The target was a STAS/SEC14 domain-containing protein from Maricaulis.

Target sequence: MSYRYTFDTGINAFRIRFEGRVDMEEILKSDREIIGEPQWADSRRILTHLDIDADLSALTLQKYLKVAMPYMDATRDIRGRGTREAWVIPARWNSPIIQVWEQLPHKDEHHAFAVFDTEPEALAWLLQSVVQAR

Starting minibinder sequence: FDYDNPNISQEALIELFLRVVIKQAENYIAQYKKRHGKVISFDEVMDYLKSPKLKAGMANAFGITEDDYDYLVNRYADQIEAKVREILKRFA

Predicted starting complex, target first:
């Protein structure tokens, strides 16, 4: 099994950790499981960790466009509004695919995504109230 | 670039590519200053942008060959170099 997740009552958020070779299908499978959990409606927050040796080479722009985007469209009603997902990735500055994800035009005003080098930075962003302009 | 995806044009893909190259350069400059306490030279930034590791990662992320990466960096070199010089001034 390449991921494990739990609900952390102390921060009212899901915590998930990916190990080994990460691919888009496993990321989306984990997301589908989390947004189906009873605690999701009152949390709507995910904190994702990668192991330092995690392999991101299976993630590509084409996978994002062809697999992730349709999945997000299909699950929008289940996911809800005001959702946030933070990723903690050691040395993230050196990862082109993560920069691709951050630089893509973002049209989903109901879901925020951000990447951080450290957990304290990720938690500070993840737990703040998101009040988006209108 | 792969035109089989109807949701993104070649112009948008090139624009995205250039933004990511510039962001990688900015990140490298910032990390260099944090680690060494001084601003990296322009030539060293450009060496990084042509490095085998970045090229392999960028090519994989965009689904292009490493030769395609080299072509794009050379084709848009003036824009990339201008942005790199602008970023270096901000860190000075």
């Amino acid at each position: 099994m390449s991921y494990r997740y739990t609900f952390d009552t102390g921060i009212n958020a899901f915590r998930i950790r990916f190990e080994g070779r990460v691919d888009m299908e496993e990321i989306l499978k984990s997301d589908r499981e989390i947004i189906g959990e009873p605690q999701w409606a009152d949390s709507r927050r995910i904190l994702t960790h990668l192991d330092i040796d995690a392999d991101l080479s299976a993630l590509t722009l084409q996978k994002y466009l062809k697999v992730a985007m349709p999945y997000m469209d299909a699950t929008r009603d289940i996911r809800g509004r005001g959702t946030r997902e933070a990723w903690v990735i050691p040395a993230r500055w050196n990862s082109p695919i993560i920069q691709v994800w951050e630089q893509l035009p973002h049209k989903d005003e109901h879901h925020a995504f951000a990447v951080f080098d450290t957990e304290p930075e990720a938690l500070a962003w993840l737990l703040q109230s998101v009040v988006q302009a209108r | 670039f792969d035109y089989d995806n109807p949701n993104i044009s070649q112009e948008a893909l090139i624009e995205l590519f250039l933004r990511v190259v510039i962001k990688q350069a900015e990140n490298y400059i910032a990390q260099y200053k944090k680690r060494h306490g001084k601003v990296i030279s322009f030539d060293e930034v450009m060496d990084y942008l042509k490095s085998p590791k970045l090229k392999a990662g960028m090519a994989n992320a965009f689904g292009i060959t490493e030769d395609d990466y080299d072509y794009l960096v050379n084709r848009y070199a003036d824009q990339i170099e201008a942005k790199v010089r602008e970023i270096l001034k901000r860190f000075a």

Every structure and outcome described here was predicted, and none rests on a binding measurement.

The first variant carried A61I, in helix 3 of the binder. Ala61 lay against target Pro96 and Ile97, and its backbone hydrogen-bonded to the backbone of target Leu61. The mutation was computed to be unfavorable, so the starting design remained the baseline. Ile61 kept the hydrogen bond and the same packing partners. The contacts did not explain the loss, though a larger, β-branched side chain may fit poorly where two backbones approach so closely.

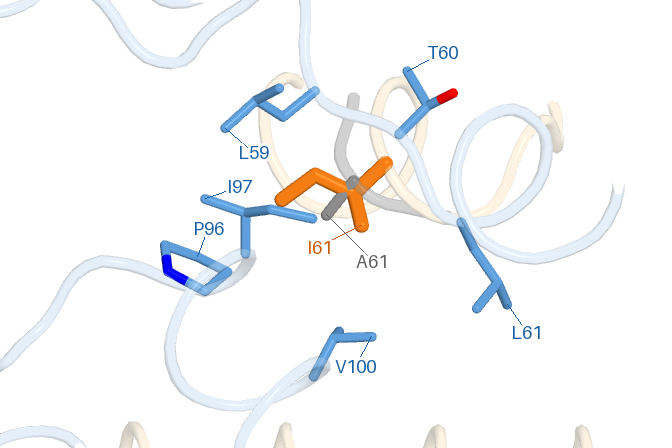
A61I among target Thr60, Leu61, Pro96 and Ile97, with the old side chain in gray, the new one in orange and target residues in blue. Only one of the repeated predictions is pictured each time, with dashes for its possible hydrogen bonds; the text goes by what most predictions agree on, which may be fewer bonds.

G57F placed an aromatic ring one turn earlier in helix 3, where binder Gly57 had only grazed target Pro96. This variant was computed to be unfavorable and was set aside. Phe57 did rest against Pro96, a common pairing for aromatic rings, but the added contact apparently did not repay the cost of accommodating a bulky group where there had been no side chain.

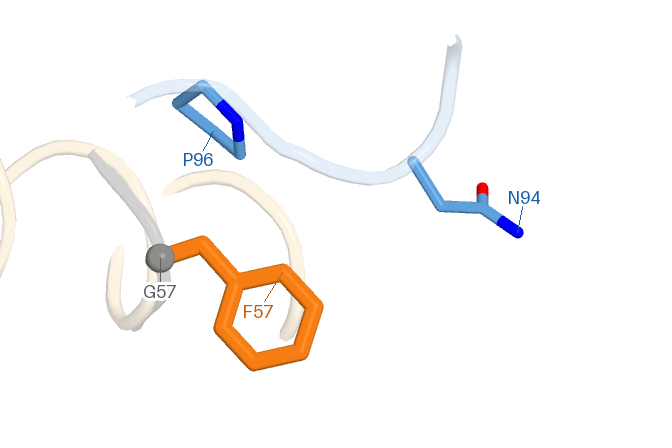
G57F beside target Asn94 and Pro96.

In helix 1 of the binder, L13V shortened a leucine that made marginal contact with target Leu61. The change was computed to be favorable, and it entered the baseline. Val13 was just as marginal a partner for Leu61, but Ile8, in a nearby binder loop, now packed against target Leu65. The benefit may therefore have been indirect, with the smaller side chain letting that loop settle onto the target helix.

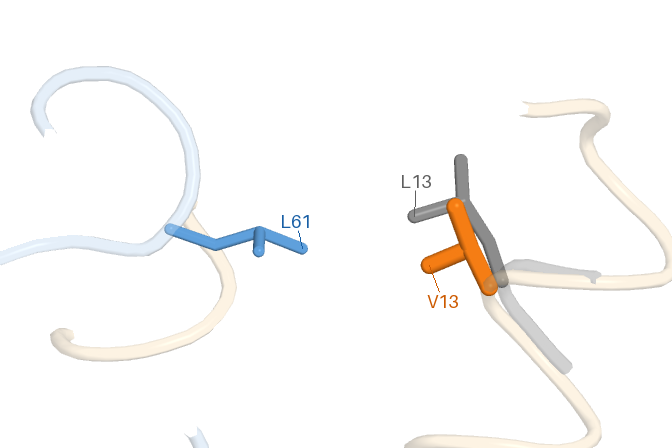
L13V shown with target Leu61.

F62W enlarged an aromatic residue in binder helix 3, where Phe62 sat against target Leu61 and Val100. It was computed to be strongly unfavorable, and phenylalanine stayed. Trp62 reached the same nonpolar residues and found no new partner. The contacts alone gave no reason for so large a loss, but the wider indole ring, with its polar NH, may have been a poor match for a hydrophobic space that suited a phenyl ring.

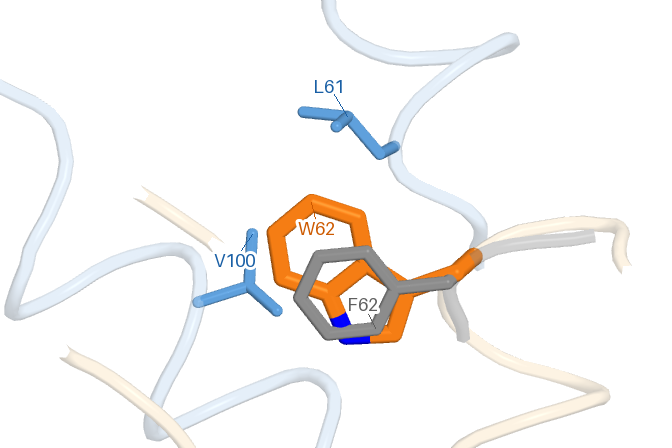
F62W next to target Leu61 and Val100.

A61M put a long, flexible side chain in place of binder Ala61, which touched target Pro96 and Ile97 and shared a backbone hydrogen bond with target Leu61. Relative to the baseline, the variant was computed to be strongly unfavorable. Met61 retained the hydrogen bond and contacted target Thr60, Leu61, Ile97 and Val100. It no longer lay against Pro96, which binder Leu54 now met. Extra bulk at this position probably disturbed the seating of helix 3, even as the side chain reached more of the target.

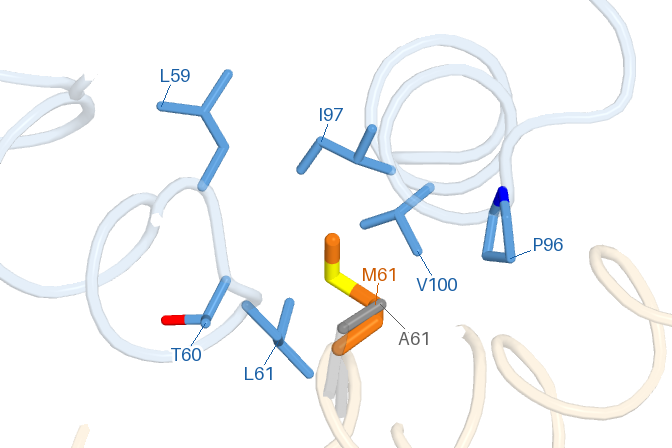
A61M surrounded by target Thr60, Leu61, Pro96, Ile97 and Val100.

The next mutation, L16V, trimmed a residue of binder helix 1 that spanned target Leu61, Gln103 and Leu104. It was computed to be unfavorable and was not kept. Val16 still met Gln103 and Leu104 but fell short of Leu61. The length of leucine seemed necessary to bridge the two target helices and cover the nonpolar surface between them.

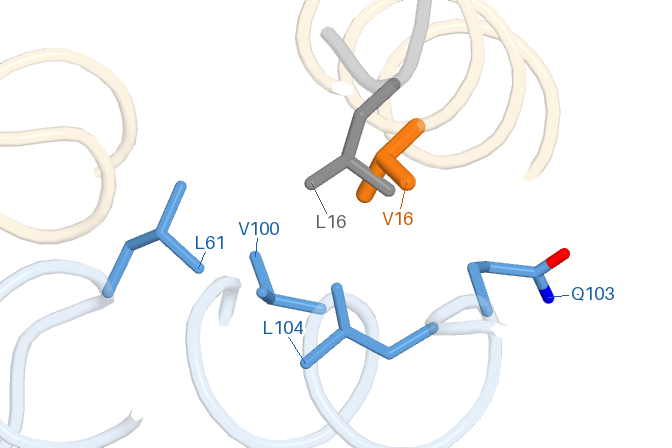
L16V with target Leu61, Val100, Gln103 and Leu104.

One turn along helix 1, V20Q introduced an amide where binder Val20 nestled against target Gln99, Val100 and Gln103. The substitution was computed to be strongly unfavorable, leaving the baseline as it was. Gln20 hydrogen-bonded to both target glutamines and stayed in contact with Val100, while binder Asn7 gained a hydrogen bond to the backbone of target Leu65. Polar groups must give up water to pair at an interface, and these new bonds probably could not make up for the loss of a compact hydrophobic fit.

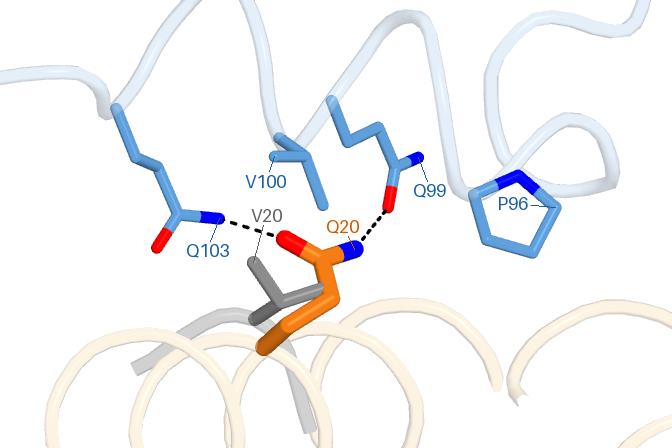
V20Q facing target Pro96, Gln99, Val100 and Gln103.

V20R replaced the same valine, the partner of target Gln99, Val100 and Gln103, with a long, positively charged residue. This too was computed to be strongly unfavorable and was dropped. The binder could not be placed on the target with confidence, so no contacts could be assigned to Arg20. A large, charged group was plausibly hard to bury over Val100.

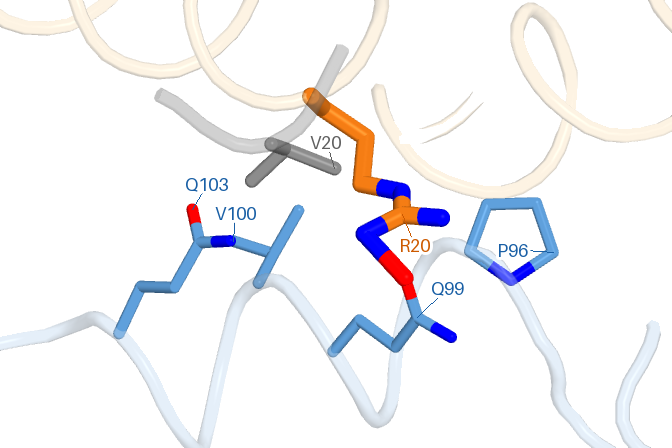
V20R shown with target Pro96, Gln99, Val100 and Gln103.

N7L changed a residue in the loop ahead of binder helix 1, where Asn7 had no persistent contact with the target. The variant was computed to be favorable, and N7L joined L13V in the baseline. Leu7 lay against target Leu65 and Lys66. A nonpolar side chain can cover both a leucine and the aliphatic stem of a lysine, so the mutation likely extended the hydrophobic patch that binder Ile8 had formed with Leu65.

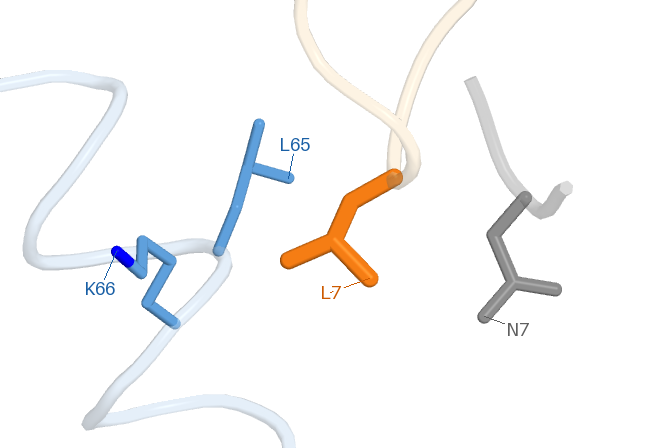
N7L near target Leu65 and Lys66, with the previous binder superimposed on the new pose.

Binder Gln24, in helix 1, only skimmed target Asn94, Ser95, Pro96 and Gln99, and Q24M exchanged its amide for a thioether. Computed to be favorable, the mutation was carried forward. Met24 packed properly against that same stretch, where a target loop runs into a helix, and binder Asn27 gained a hydrogen bond to the backbone of target Trp93. Methionine has about the reach of glutamine but sheds water more easily, which may have let it lie closer to this surface.

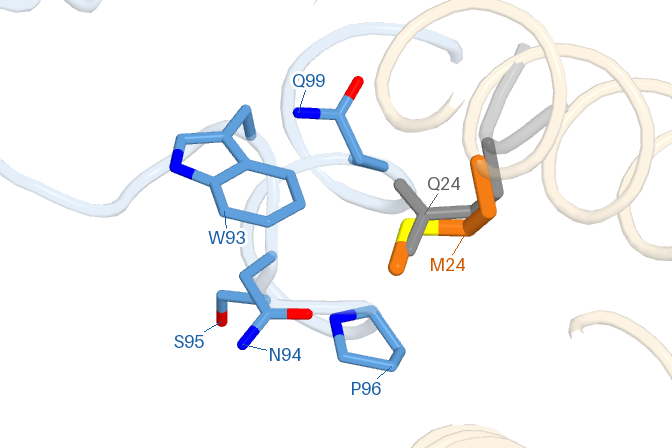
Q24M alongside target Trp93, Asn94, Ser95, Pro96 and Gln99.

L54F was made in binder helix 3, at a leucine that lightly brushed target Pro96. Its effect was computed to be about neutral, and the baseline kept Leu54. Phe54 formed no lasting contact with the target. The position appeared to lie too near the edge of the interface for this exchange of hydrophobic residues to matter.

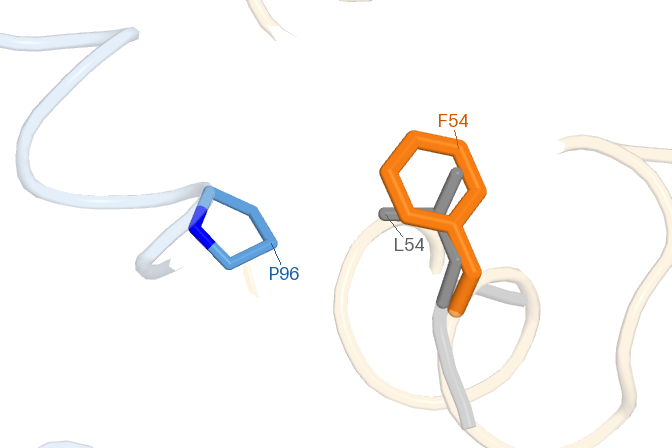
L54F shown with target Pro96.

With G57W, an indole ring took the place of binder Gly57 and its faint contact with target Pro96. The variant was computed to be unfavorable and was not adopted. Trp57 leaned on Pro96, and contacts appeared between binder Leu7 and target Lys66 and between binder Arg19 and target Gln103. However, target Trp93 lost both its backbone hydrogen bond with binder Asn27 and its packing with binder Gln31. As with phenylalanine, a ring here reached the proline at a net cost, perhaps because its bulk shifted the binder on the target.

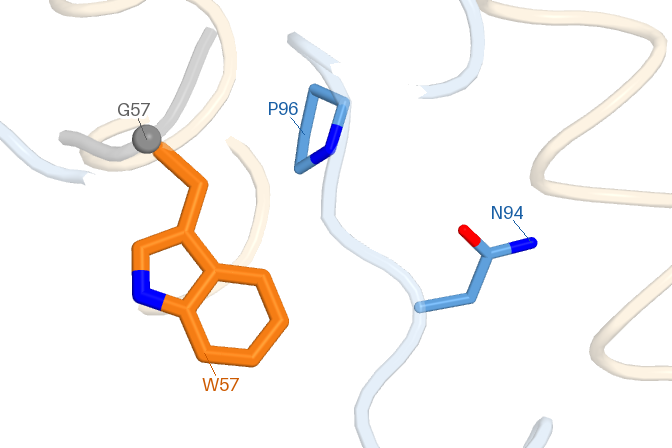
G57W beside target Asn94 and Pro96.

V20A reduced binder Val20, still set against target Gln99, Val100 and Gln103, to a methyl side chain. The result was computed to be strongly unfavorable, so valine was retained. Ala20 kept only a glancing contact with Val100. Elsewhere, binder Leu7 reached target Met69, binder Leu16 reached Val100 and binder Arg19 reached Gln103, without making up the loss. Together with the glutamine and arginine variants, this suggested that the site needed a side chain both nonpolar and large enough to fill it.

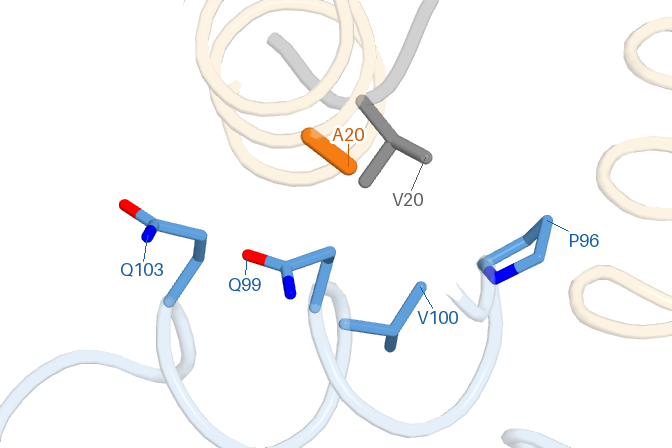
V20A opposite target Pro96, Gln99, Val100 and Gln103.

Near the N terminus of the binder, Y3F removed the hydroxyl from a loop tyrosine that rested on target Gln62. The mutation was computed to make little difference and was left out of the baseline. Phe3 contacted target Leu61 and Leu65 as well as Gln62. The hydroxyl thus seemed dispensable, and the broader contact of the ring brought no clear advantage.

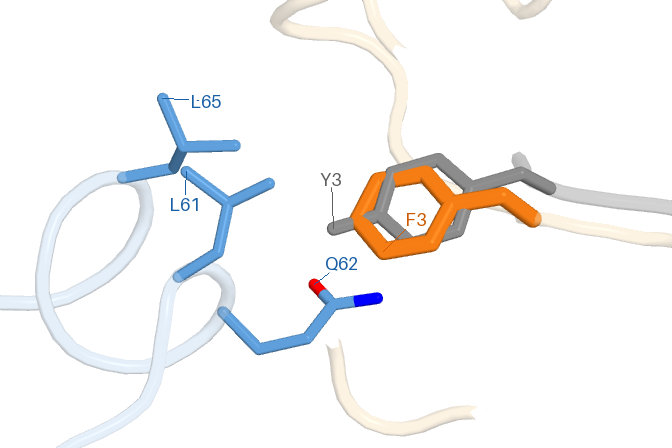
Y3F with target Leu61, Gln62 and Leu65.

G63T added a small polar side chain in the loop after binder helix 3, where Gly63 had no regular partner on the target. This variant was computed to be roughly neutral, and glycine stayed. Thr63 touched target Gln62. Any gain from that contact may have been too small to register, or offset by the loss of glycine's backbone freedom.

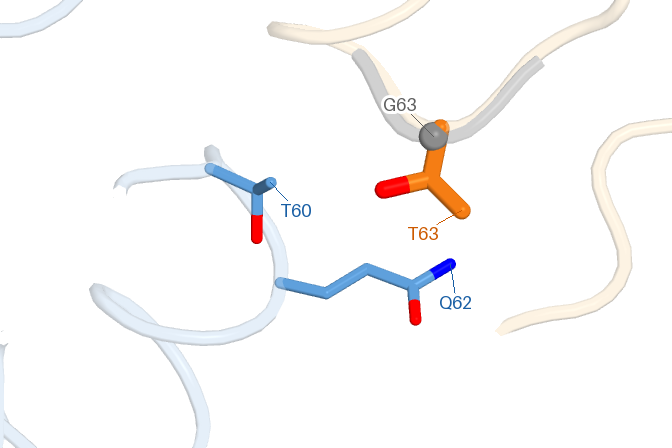
G63T near target Thr60 and Gln62.

A61I was then made on the baseline containing L13V, N7L and Q24M. Binder Ala61 still lay against target Pro96 and Ile97, with its backbone bonded to that of target Leu61. In this setting the mutation was computed to be strongly unfavorable, and it was again rejected. Ile61 preserved all of those interactions, so the contacts explained neither the penalty nor its greater size. Both isoleucine results and the methionine result were consistent with a site that had little room beyond a methyl group.

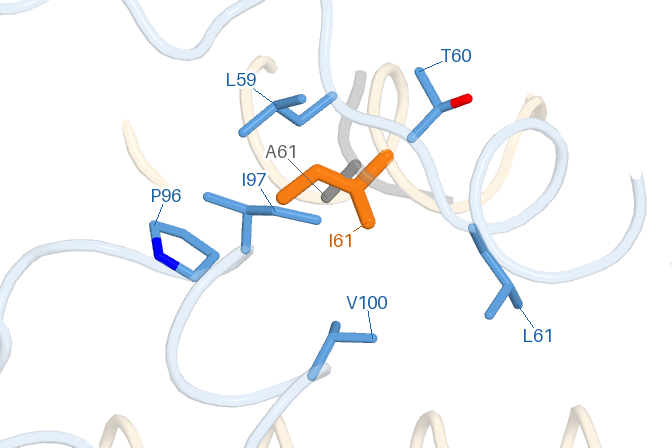
A61I among target Leu59, Thr60, Leu61, Pro96, Ile97 and Val100.

N5I put a branched hydrophobic residue in the N-terminal loop of the binder, where Asn5 made only slight contact with target Leu65 and Lys66. It was computed to be essentially neutral, and the baseline was unchanged. Ile5 packed against target Gln62 and Lys66. Unlike Leu7, it did not cover Leu65, and contact with polar, probably exposed side chains may have buried too little nonpolar surface to help.

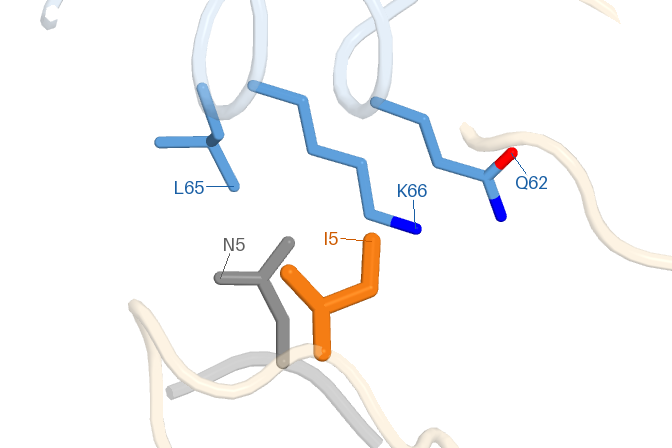
N5I beside target Gln62, Leu65 and Lys66.

The best design of the series combined L13V, N7L and Q24M. It was computed to be far more favorable than the starting design, and its interface was predicted with confidence.

Final minibinder sequence: FDYDNPLISQEAVIELFLRVVIKMAENYIAQYKKRHGKVISFDEVMDYLKSPKLKAGMANAFGITEDDYDYLVNRYADQIEAKVREILKRFA

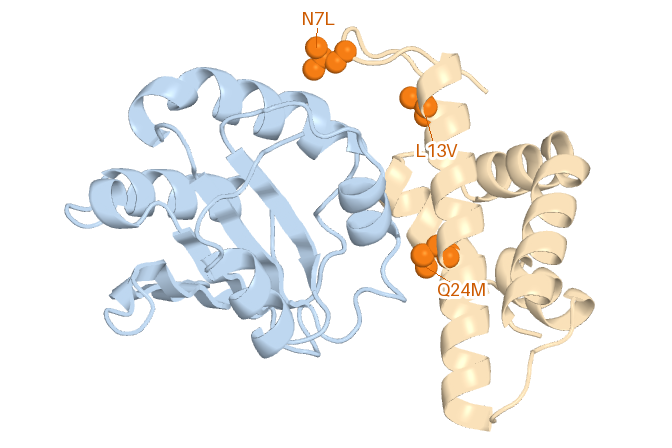
The whole final complex, with the target in pale blue, the binder in pale orange and the side chains that differ from the start as orange spheres.

Overall, the predictions favored a binder that covered target Leu61, Pro96, Ile97 and Val100 with nonpolar side chains of closely matched size. On binder helix 1, that meant a leucine at position 16, long enough to reach target Leu61, and a compact valine at position 20. On helix 3, it meant alanine at position 61, where the backbones hydrogen-bonded, and phenylalanine at position 62. The final model also had binder Lys23 against target Gln99, binder Asn27 and Gln31 at target Trp93, binder Met58 on target Pro96, and binder Asn60 bonded to the backbone of target Ser57, although none of these positions was varied.

Around that core, the predictions favored methionine at binder position 24, along target Asn94 to Pro96 and Gln99, and leucine at position 7, joining binder Ile8 on target Leu65. Valine was preferred to leucine at position 13, probably for an indirect reason. The changes to avoid were aromatic rings at binder position 57, larger residues at 61 and 62, a shorter one at 16, and a polar, charged or undersized one at 20. Added contacts or hydrogen bonds did not by themselves improve predicted binding, and the gains came where the fit of the core was left intact.